# Reading a minibinder interface on a death-on-curing toxin

The starting design is a 79-residue minibinder against a type II toxin-antitoxin system death-on-curing family toxin from Micromonospora endophytica. Structures and binding effects here are computed from modelled interfaces, not measured.

Target sequence (possibly one domain of the protein): MAKVRDAGILVAAATRPHAHLVGRAVYPTALDKAAALLHGLMMWRPLDLWNAGLAWAAMRVFLSRSGLTFSMPAKERMALTDALTSGEVNSVEELAVRLSPYLEMSS

Starting binder: MSREAMEKVAVFAEAFGDEELARLLRRALRGGGVSKDELRRALRRFIRKVEESEDIPRPRDKRQLVSTLRSMLSEVESS

Co-folded model of the target and the binder:
């Protein structure tokens, strides 16, 4: 059964998109911010189970609130999830590249 | 409903952008009174949202979340 393993990790993942370093946004675009949110929730594992579903939902809603529709199907999300957990994709920058084909401006 | 189940579902409701369900569960977690009718309707709506979503990539995880939500709904309806 899924439960909150560490609320501090939830807060850290939720605030990551708006991080600044030396006065500059670390994740300057909505896509970069969404990728950072997805990556943190998936990899830092605030829940004991279902962190991938949490991460994808939060990221999609973040993009939606930024005026972007995200269209990656569940099967492809599963493949990308596996790539992240295996280390094949190991940076927020590369993750953002993998997400970009599935973004559209909301109508 | 168990506090643990309410906490889990509140986190998911927030992640899915379902503010109504998230608010109801946060109120219940703080010991506040919550309308059974509001909670029932919010849970039913959220179940449909989860079932229709691509957000939960592993089918087993989706089935398990839906099962948890339906169990909570059953508890509300029986009390």
């Amino acid at each position: 059964m899924a439960k909150v393993r560490d609320a501090g990790i939830l807060v850290a993942a939720a605030t990551r998109p708006h991080a600044h370093l030396v006065g500059r946004a670390v994740y300057p675009t909505a896509l970069d911010k969404a990728a950072a949110l997805l990556h943190g929730l998936m990899m830092w594992r605030p829940l004991d189970l279902w962190n991938a579903g949490l991460a994808w939902a939060a990221m999609r809603v973040f993009l939606s609130r930024s005026g972007l529709t995200f269209s990656m199907p569940a099967k492809e999300r599963m493949a990308l999830t596996d790539a992240l957990t295996s280390g094949e994709v190991n940076s927020v920058e590369e993750l953002a590249v993998r997400l970009s084909p599935y973004l559209e401006m909301s109508s | 409903m168990s506090r643990e189940a309410m906490e889990k579902v509140a986190v998911f409701a927030e992640a899915f952008g379902d503010e109504e369900l998230a608010r109801l569960l946060r109120r219940a977690l703080r010991g506040g009174g919550v309308s059974k009718d509001e909670l029932r309707r919010a849970l039913r709506r959220f179940i449909r949202k989860v079932e229709e979503s691509e957000d939960i990539p592993r089918p087993r995880d989706k089935r398990q979340l839906v099962s948890t939500l339906r169990s909570m709904l059953s508890e509300v309806e029986s009390s």

The binder's first helix lies against the target's N-terminus and a largely nonpolar patch including L10, L54 and A58. A binder loop, residues 54 to 58, passes target W56, R60, R77 and D82, while the fourth helix meets target W50. Substitutions always refer to the binder, and each mutant is compared with the running best, initially the starting design.

## Mutant 1

Binder A15 touches target A58, P57 rests against target W56, R77 and M78, and R58 meets target M78 and salt-bridges to D82. Is A15V+P57E+R58S harmful or helpful?

Result: Very harmful, by prediction. No reliable bound arrangement emerges. Losing the proline's rigidity and the salt bridge may matter, but the three substitutions cannot be separated.

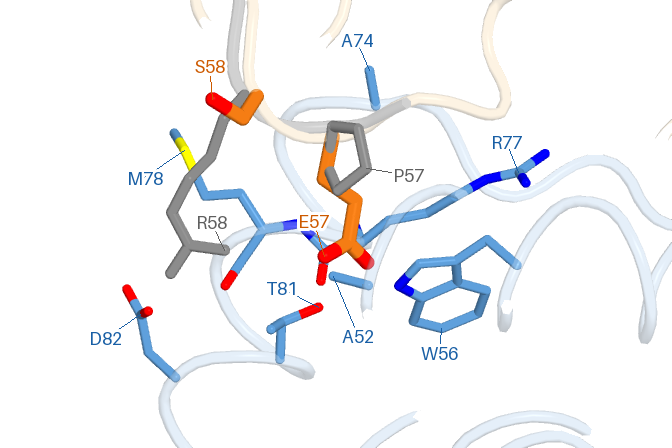
P57E and R58S overlaid on the earlier pose near target W56, R77 and D82, with old side chains gray, new ones orange and target residues blue. Only one of the repeated predictions is pictured each time, with dashes for its possible hydrogen bonds; the text goes by what most predictions agree on, which may be fewer bonds.

## Mutant 2

Binder L65 lies against target W50. What's the verdict on L65K?

Result: Unfavourable, with far weaker predicted binding. The complex cannot be modelled with confidence. Leucine suits a tryptophan's broad nonpolar face, whereas lysine probably brings charge where it is costly to bury.

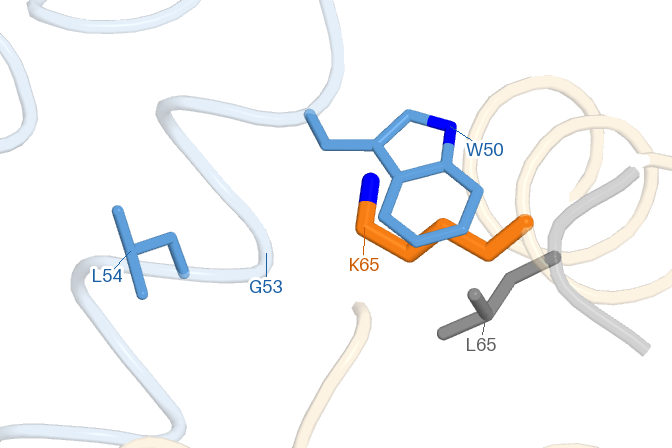
L65K beside target W50, G53 and L54.

## Mutant 3

Binder S2 has no consistent contact with the target. Does S2N compromise binding?

Result: No, predicted binding is about the same. N2 only grazes target M1, so this polar swap probably has little to act on. It is not kept.

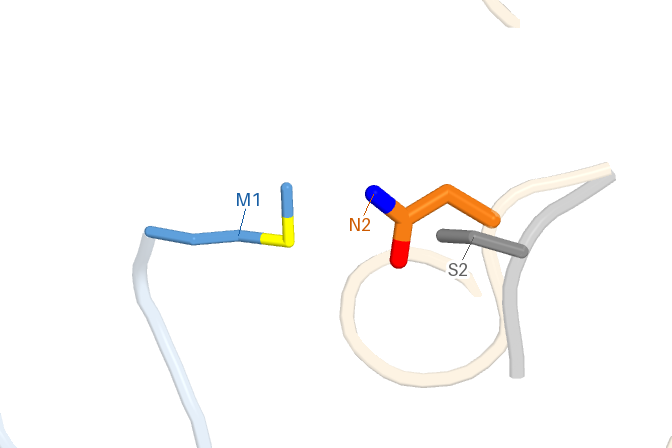
S2N near target M1.

## Mutant 4

Binder V11 touches target L10 and L54, F16 touches target A57, and E54 hydrogen-bonds to target A74 and R77. Is V11P+F16M+E54Y harmful or helpful?

Result: Strongly harmful, the prediction suggests. The binder finds no dependable position. Proline within a helix is a natural suspect because it interrupts backbone hydrogen bonding, though the other substitutions may contribute.

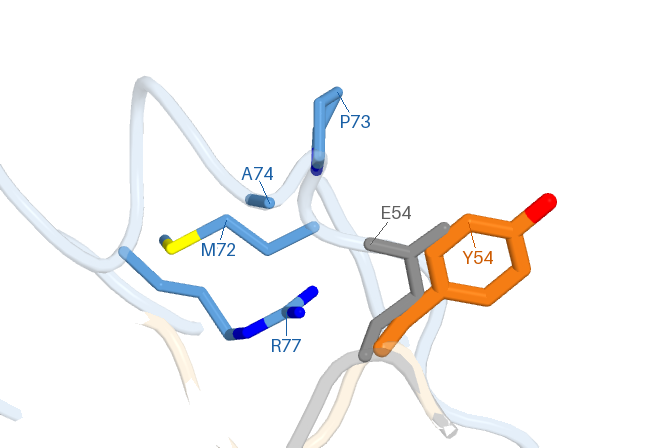
E54Y beside target P73, A74 and R77.

## Mutant 5

Binder K8 touches target A2 and K3, while A15 and F16 meet target A58 and A57 respectively. What's the verdict on K8E+A15F+F16T?

Result: Unfavourable: modelled binding falls sharply. E8 adds contact with target L47 and W50 and a hydrogen bond to the K3 backbone. F15 reaches target L10, A14, L41 and L54 as well as A58, and T16 still meets A57. However, binder E54 loses its bond to target A74, and D55 leaves target W56. Added bulk on the helix may displace the loop.

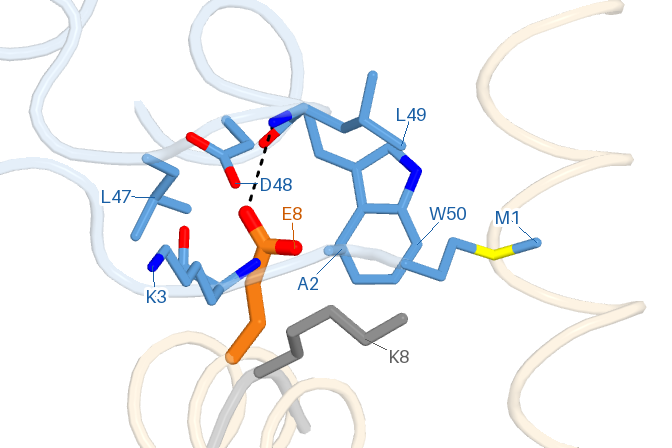
K8E among target K3, L47 and W50.

## Mutant 6

Binder E4 salt-bridges to target K3, K8 touches target A2 and K3, and D61 touches target W50. Does E4Q+K8A+D61E compromise binding?

Result: It doesn't; it is predicted to strengthen it, and this becomes the running best. Q4 and A8 stay against the target's N-terminus, although the salt bridge goes. E61 keeps W50 and hydrogen-bonds to the target G53 backbone, while binder T68 takes over from Q64 at W50. Glutamate's longer reach may help, as may removing a positive charge near target K3, but neither is tested alone.

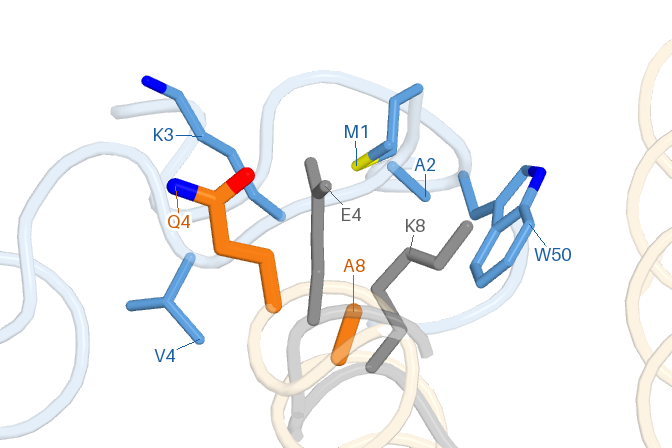
E4Q and K8A beside target A2, K3 and V4.

## Mutant 7

Binder A15 touches target A58, and I56 covers target G53. Is A15G+I56A harmful or helpful?

Result: Very harmful, according to the model, which yields no trustworthy placement. Both substitutions remove nonpolar surface, and glycine also tends to destabilise helices; either effect could be responsible.

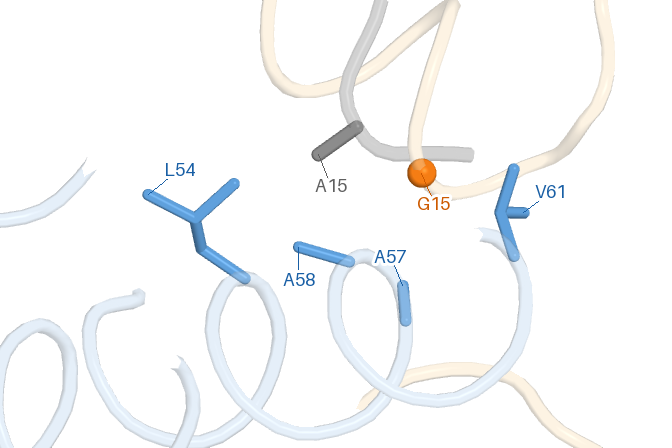
A15G facing target L54, A57 and A58.

## Mutant 8

Binder E54 hydrogen-bonds to the target A74 backbone and, through its own backbone, to target R77; I56 sits over target G53. What's the verdict on E54R+I56V?

Result: Unfavourable, with much weaker computed binding and an uncertain docking position. Arginine cannot accept hydrogen bonds as glutamate does and may repel target R77, while valine offers less cover for G53.

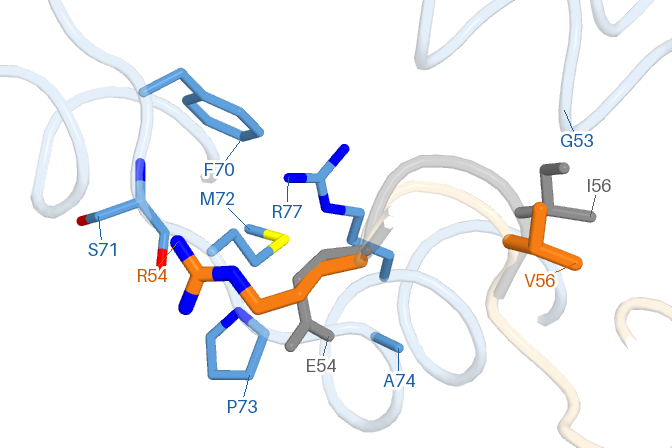
E54R and I56V overlaid on the earlier pose near target G53, A74 and R77.

## Mutant 9

Binder Q4 touches target K3. Binder D55 nestles against target W56 and A57 and salt-bridges to R60 and R77. Does Q4W+D55V compromise binding?

Result: Yes, predicted binding is badly compromised, and no convincing complex forms. Valine cannot pair with the arginines, a plausible cause, although the bulky W4 may share the blame.

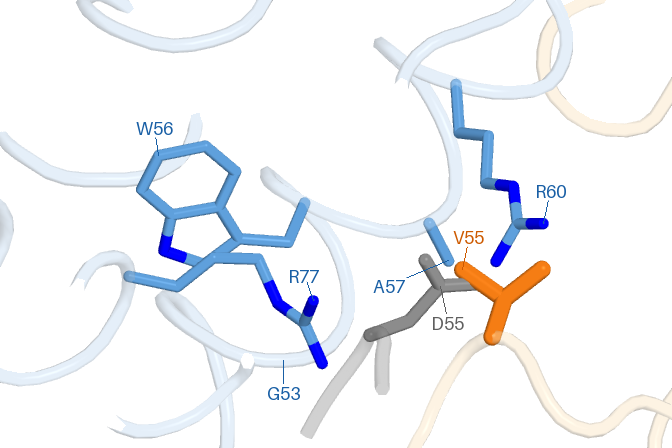
D55V near target W56, R60 and R77.

## Mutant 10

Binder Q4 touches target K3, and E61 meets target W50 while bonding to the G53 backbone. Is Q4D+E61Q harmful or helpful?

Result: Markedly harmful, as modelled. The binder's position is unresolved. Glutamine is close to glutamate in size but a weaker hydrogen-bond acceptor, so charge at 61 may matter; the effect of D4 cannot be excluded.

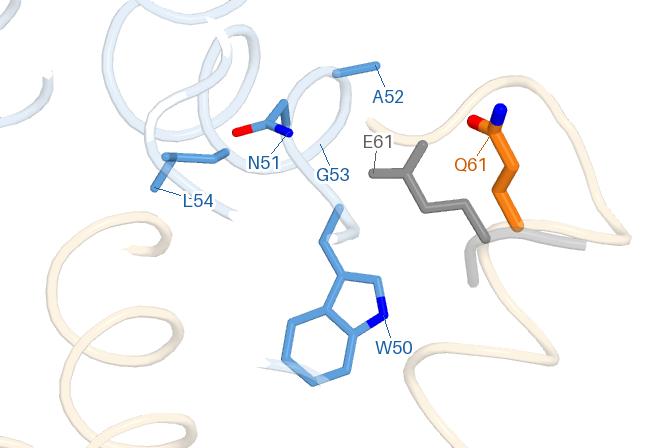
E61Q overlaid on the earlier pose beside target W50, A52 and G53.

## Mutant 11

Binder A15 faces target A58, and D55 pairs with target R60 and R77. What's the verdict on A15M+D55R?

Result: Unfavourable: expected binding drops steeply, with no credible bound structure. Charge reversal beside the target's arginines probably turns attraction into repulsion, and methionine may also crowd A58.

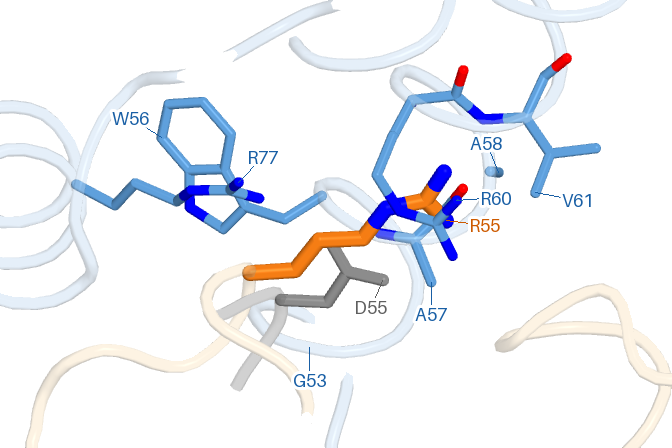
D55R overlaid on the earlier pose near target W56, R60 and R77.

## Mutant 12

In the running best, binder S2 touches target M1. Does S2N compromise binding here?

Result: No, it improves predicted binding and is carried forward. N2 also touches M1, so the contacts do not explain the gain. The same substitution was neutral in mutant 3, suggesting that its value depends on the surrounding sequence.

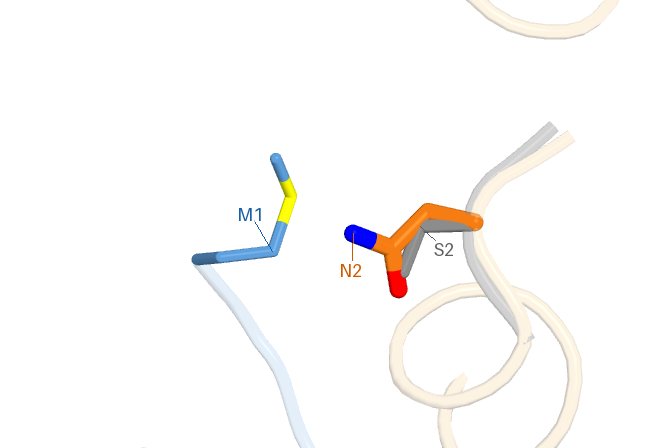
S2N beside target M1.

## Mutant 13

Binder Q4 lies against target K3. Is Q4V harmful or helpful?

Result: Very harmful, the computation indicates. V4 still touches K3, but contacts shift elsewhere. Binder V11, F12 and Q64 gain target L54, L47 and W50 respectively, while V9 leaves target W50, and both F12 and E61 lose their hold on target G53. Valine is less suited to helices than glutamine and may alter how the first helix sits.

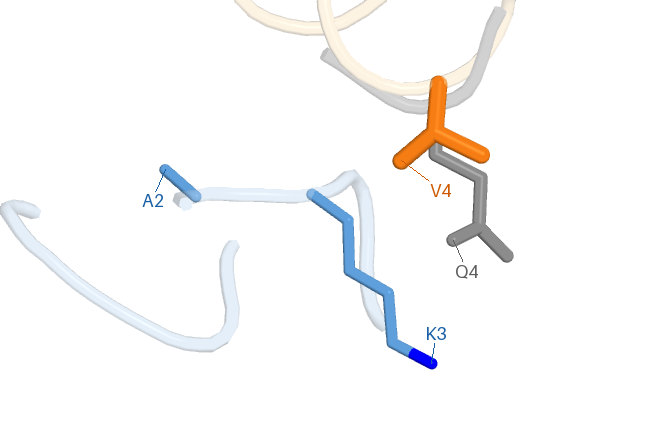
Q4V beside target A2 and K3.

## Mutant 14

Binder D55 salt-bridges to target R60 and R77, while R58 touches target M78 and salt-bridges to D82. What's the verdict on D55P+R58Y?

Result: Unfavourable, with far poorer predicted binding and no well-defined complex. The loop gives up its salt bridges, and proline constrains its backbone. The pair cannot show what either substitution does alone.

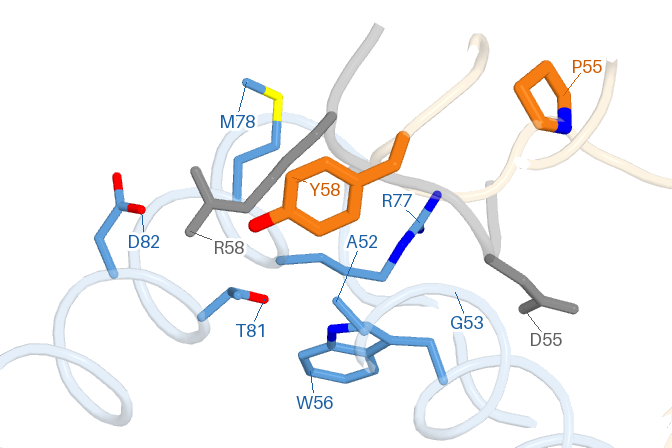
D55P and R58Y near target W56, R77, M78 and D82.

## Mutant 15

Binder Q4 touches target K3, E19 salt-bridges to target R65, and P57 fits against target W56, A74, R77 and M78. Does Q4M+E19W+P57L compromise binding?

Result: Yes, severely, in the prediction. Where the binder sits becomes unclear. Tryptophan forfeits a charge pair and leucine may loosen the loop, but no single cause is established.

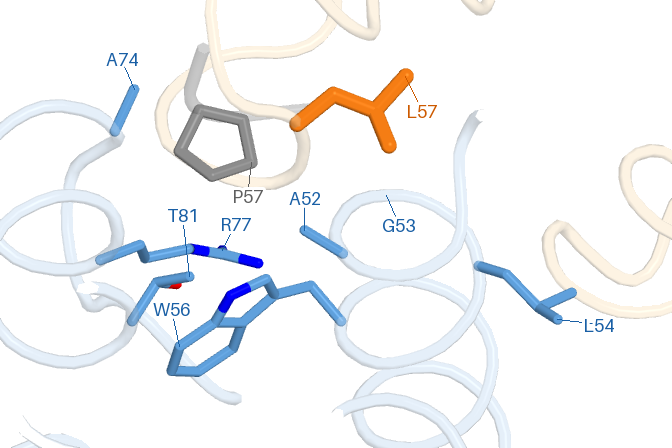
P57L overlaid on the earlier pose among target W56, A74 and R77.

## Mutant 16

Binder A8 touches target A2 and K3, and T68 touches target W50. Is A8F+T68V harmful or helpful?

Result: Harmful, apparently, with a large computed loss. F8 meets target L47 instead, and V68 makes no lasting contact. Binder V9 leaves target W50, while E54 and P57 lose target A74. The large ring may push the binder out of register.

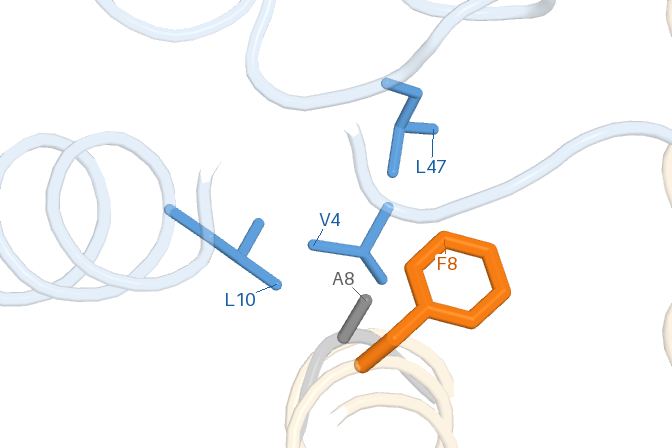
A8F near target V4, L10 and L47, with the old binder overlaid on the new pose.

## Mutant 17

Binder F12 lies against target W50, G53 and L54, while R58 touches target M78 and salt-bridges to D82. What's the verdict on F12V+R58Y?

Result: Favourable: predicted binding improves, giving a new running best. V12 only brushes target L47, W50 and L54. Y58 lies against target A52, M78 and T81 and hydrogen-bonds to D82, and binder P57 and E61 also reach A52. Tyrosine plausibly suits this mixed surface by offering both a ring and a hydroxyl, though V12 may contribute. This makes D55P the likelier culprit in mutant 14.

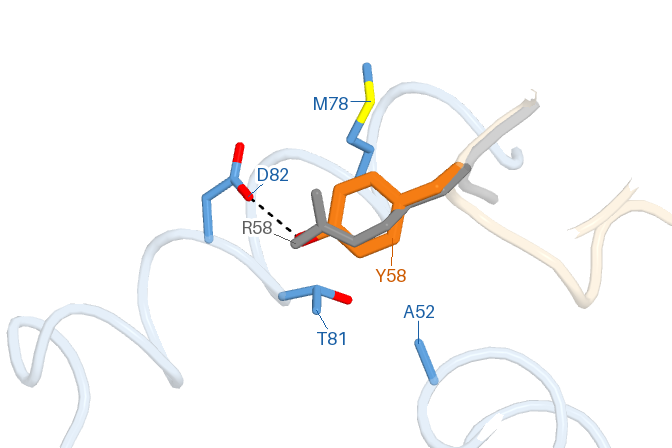
R58Y against target A52, M78, T81 and D82.

## Mutant 18

Binder E54 bonds to the target A74 backbone and uses its own backbone to bond to target R77. Does E54L compromise binding?

Result: Yes, modelled binding is greatly weakened. L54 on the binder keeps the R77 bond but loses the one to A74. This isolated change suggests that the carboxylate anchors the loop, consistent with the losses in mutants carrying tyrosine or arginine here.

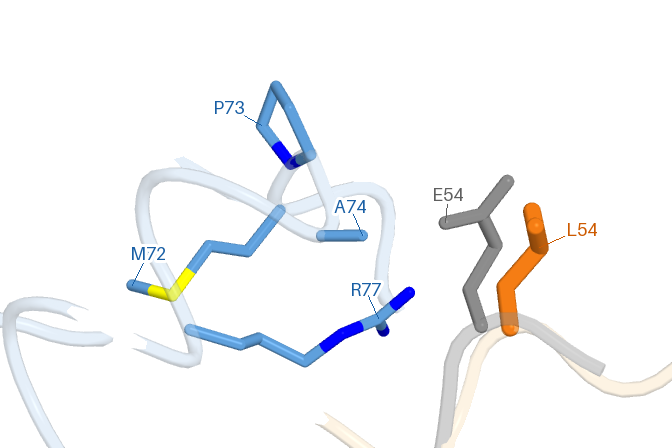
E54L beside target P73, A74 and R77.

## Mutant 19

Binder A15 sits against target A58. Is A15M harmful or helpful?

Result: Very harmful, by prediction. M15 additionally reaches target L54, and binder E61 gains a bond to the target A52 backbone, but E54 loses its bond to target A74. Phenylalanine at 15 accompanied the same loss, suggesting that bulk here shifts the distant loop.

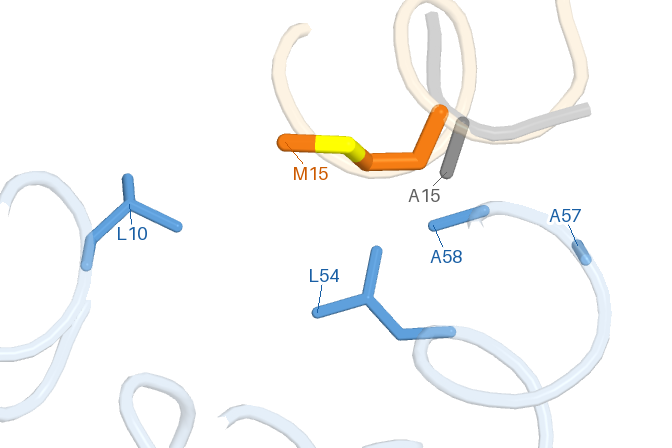
A15M among target L54, A57 and A58.

## What this target wants from a binder

The overall best is mutant 17, which carries S2N+E4Q+K8A+F12V+R58Y+D61E relative to the start. It is predicted to bind far better than the starting design, with a confidently modelled interface.

Final binder: MNRQAMEAVAVVAEAFGDEELARLLRRALRGGGVSKDELRRALRRFIRKVEESEDIPYPREKRQLVSTLRSMLSEVESS

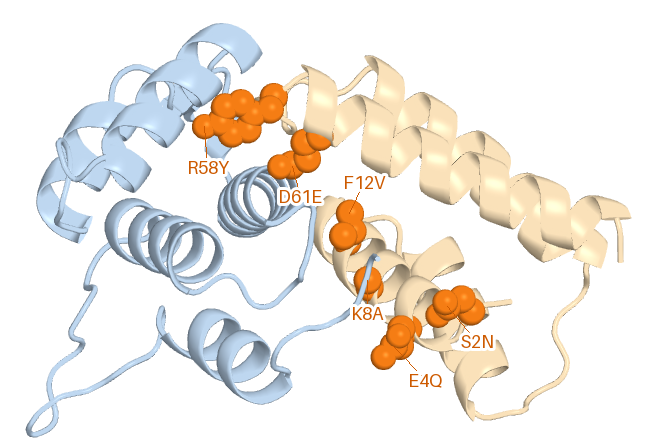
The final complex, with the target pale blue, the binder pale orange and side chains that differ from the start as orange spheres.

In the binder's loop, the predictions favour acidic residues at 54 and 55: glutamate to bond to the target A74 backbone, and aspartate to pair with target R60 and R77. The best design follows these with I56 over target G53, P57 against target W56, and Y58 spanning target A52, M78, T81 and D82. Support for these positions comes from combined substitutions, except at 54.

Around target W50, the predictions favour nonpolar leucine at binder 65, accompanied by V9, T68 and an E61 that reaches the target G53 backbone. On the first helix, they favour glutamine over valine at 4 and alanine at 8 and 15, with V11 and F16 supplying nonpolar contact. Nearby, binder E19 pairs with target R65.

The clearest things to avoid are lysine at 65, valine at 4, methionine at 15 and leucine at 54, each a large predicted loss alone. Every mutant replacing D55 also fares poorly. Extra nonpolar contact on the first helix is no guarantee of better predicted binding, especially when the loop's hydrogen bond to target A74 disappears with it.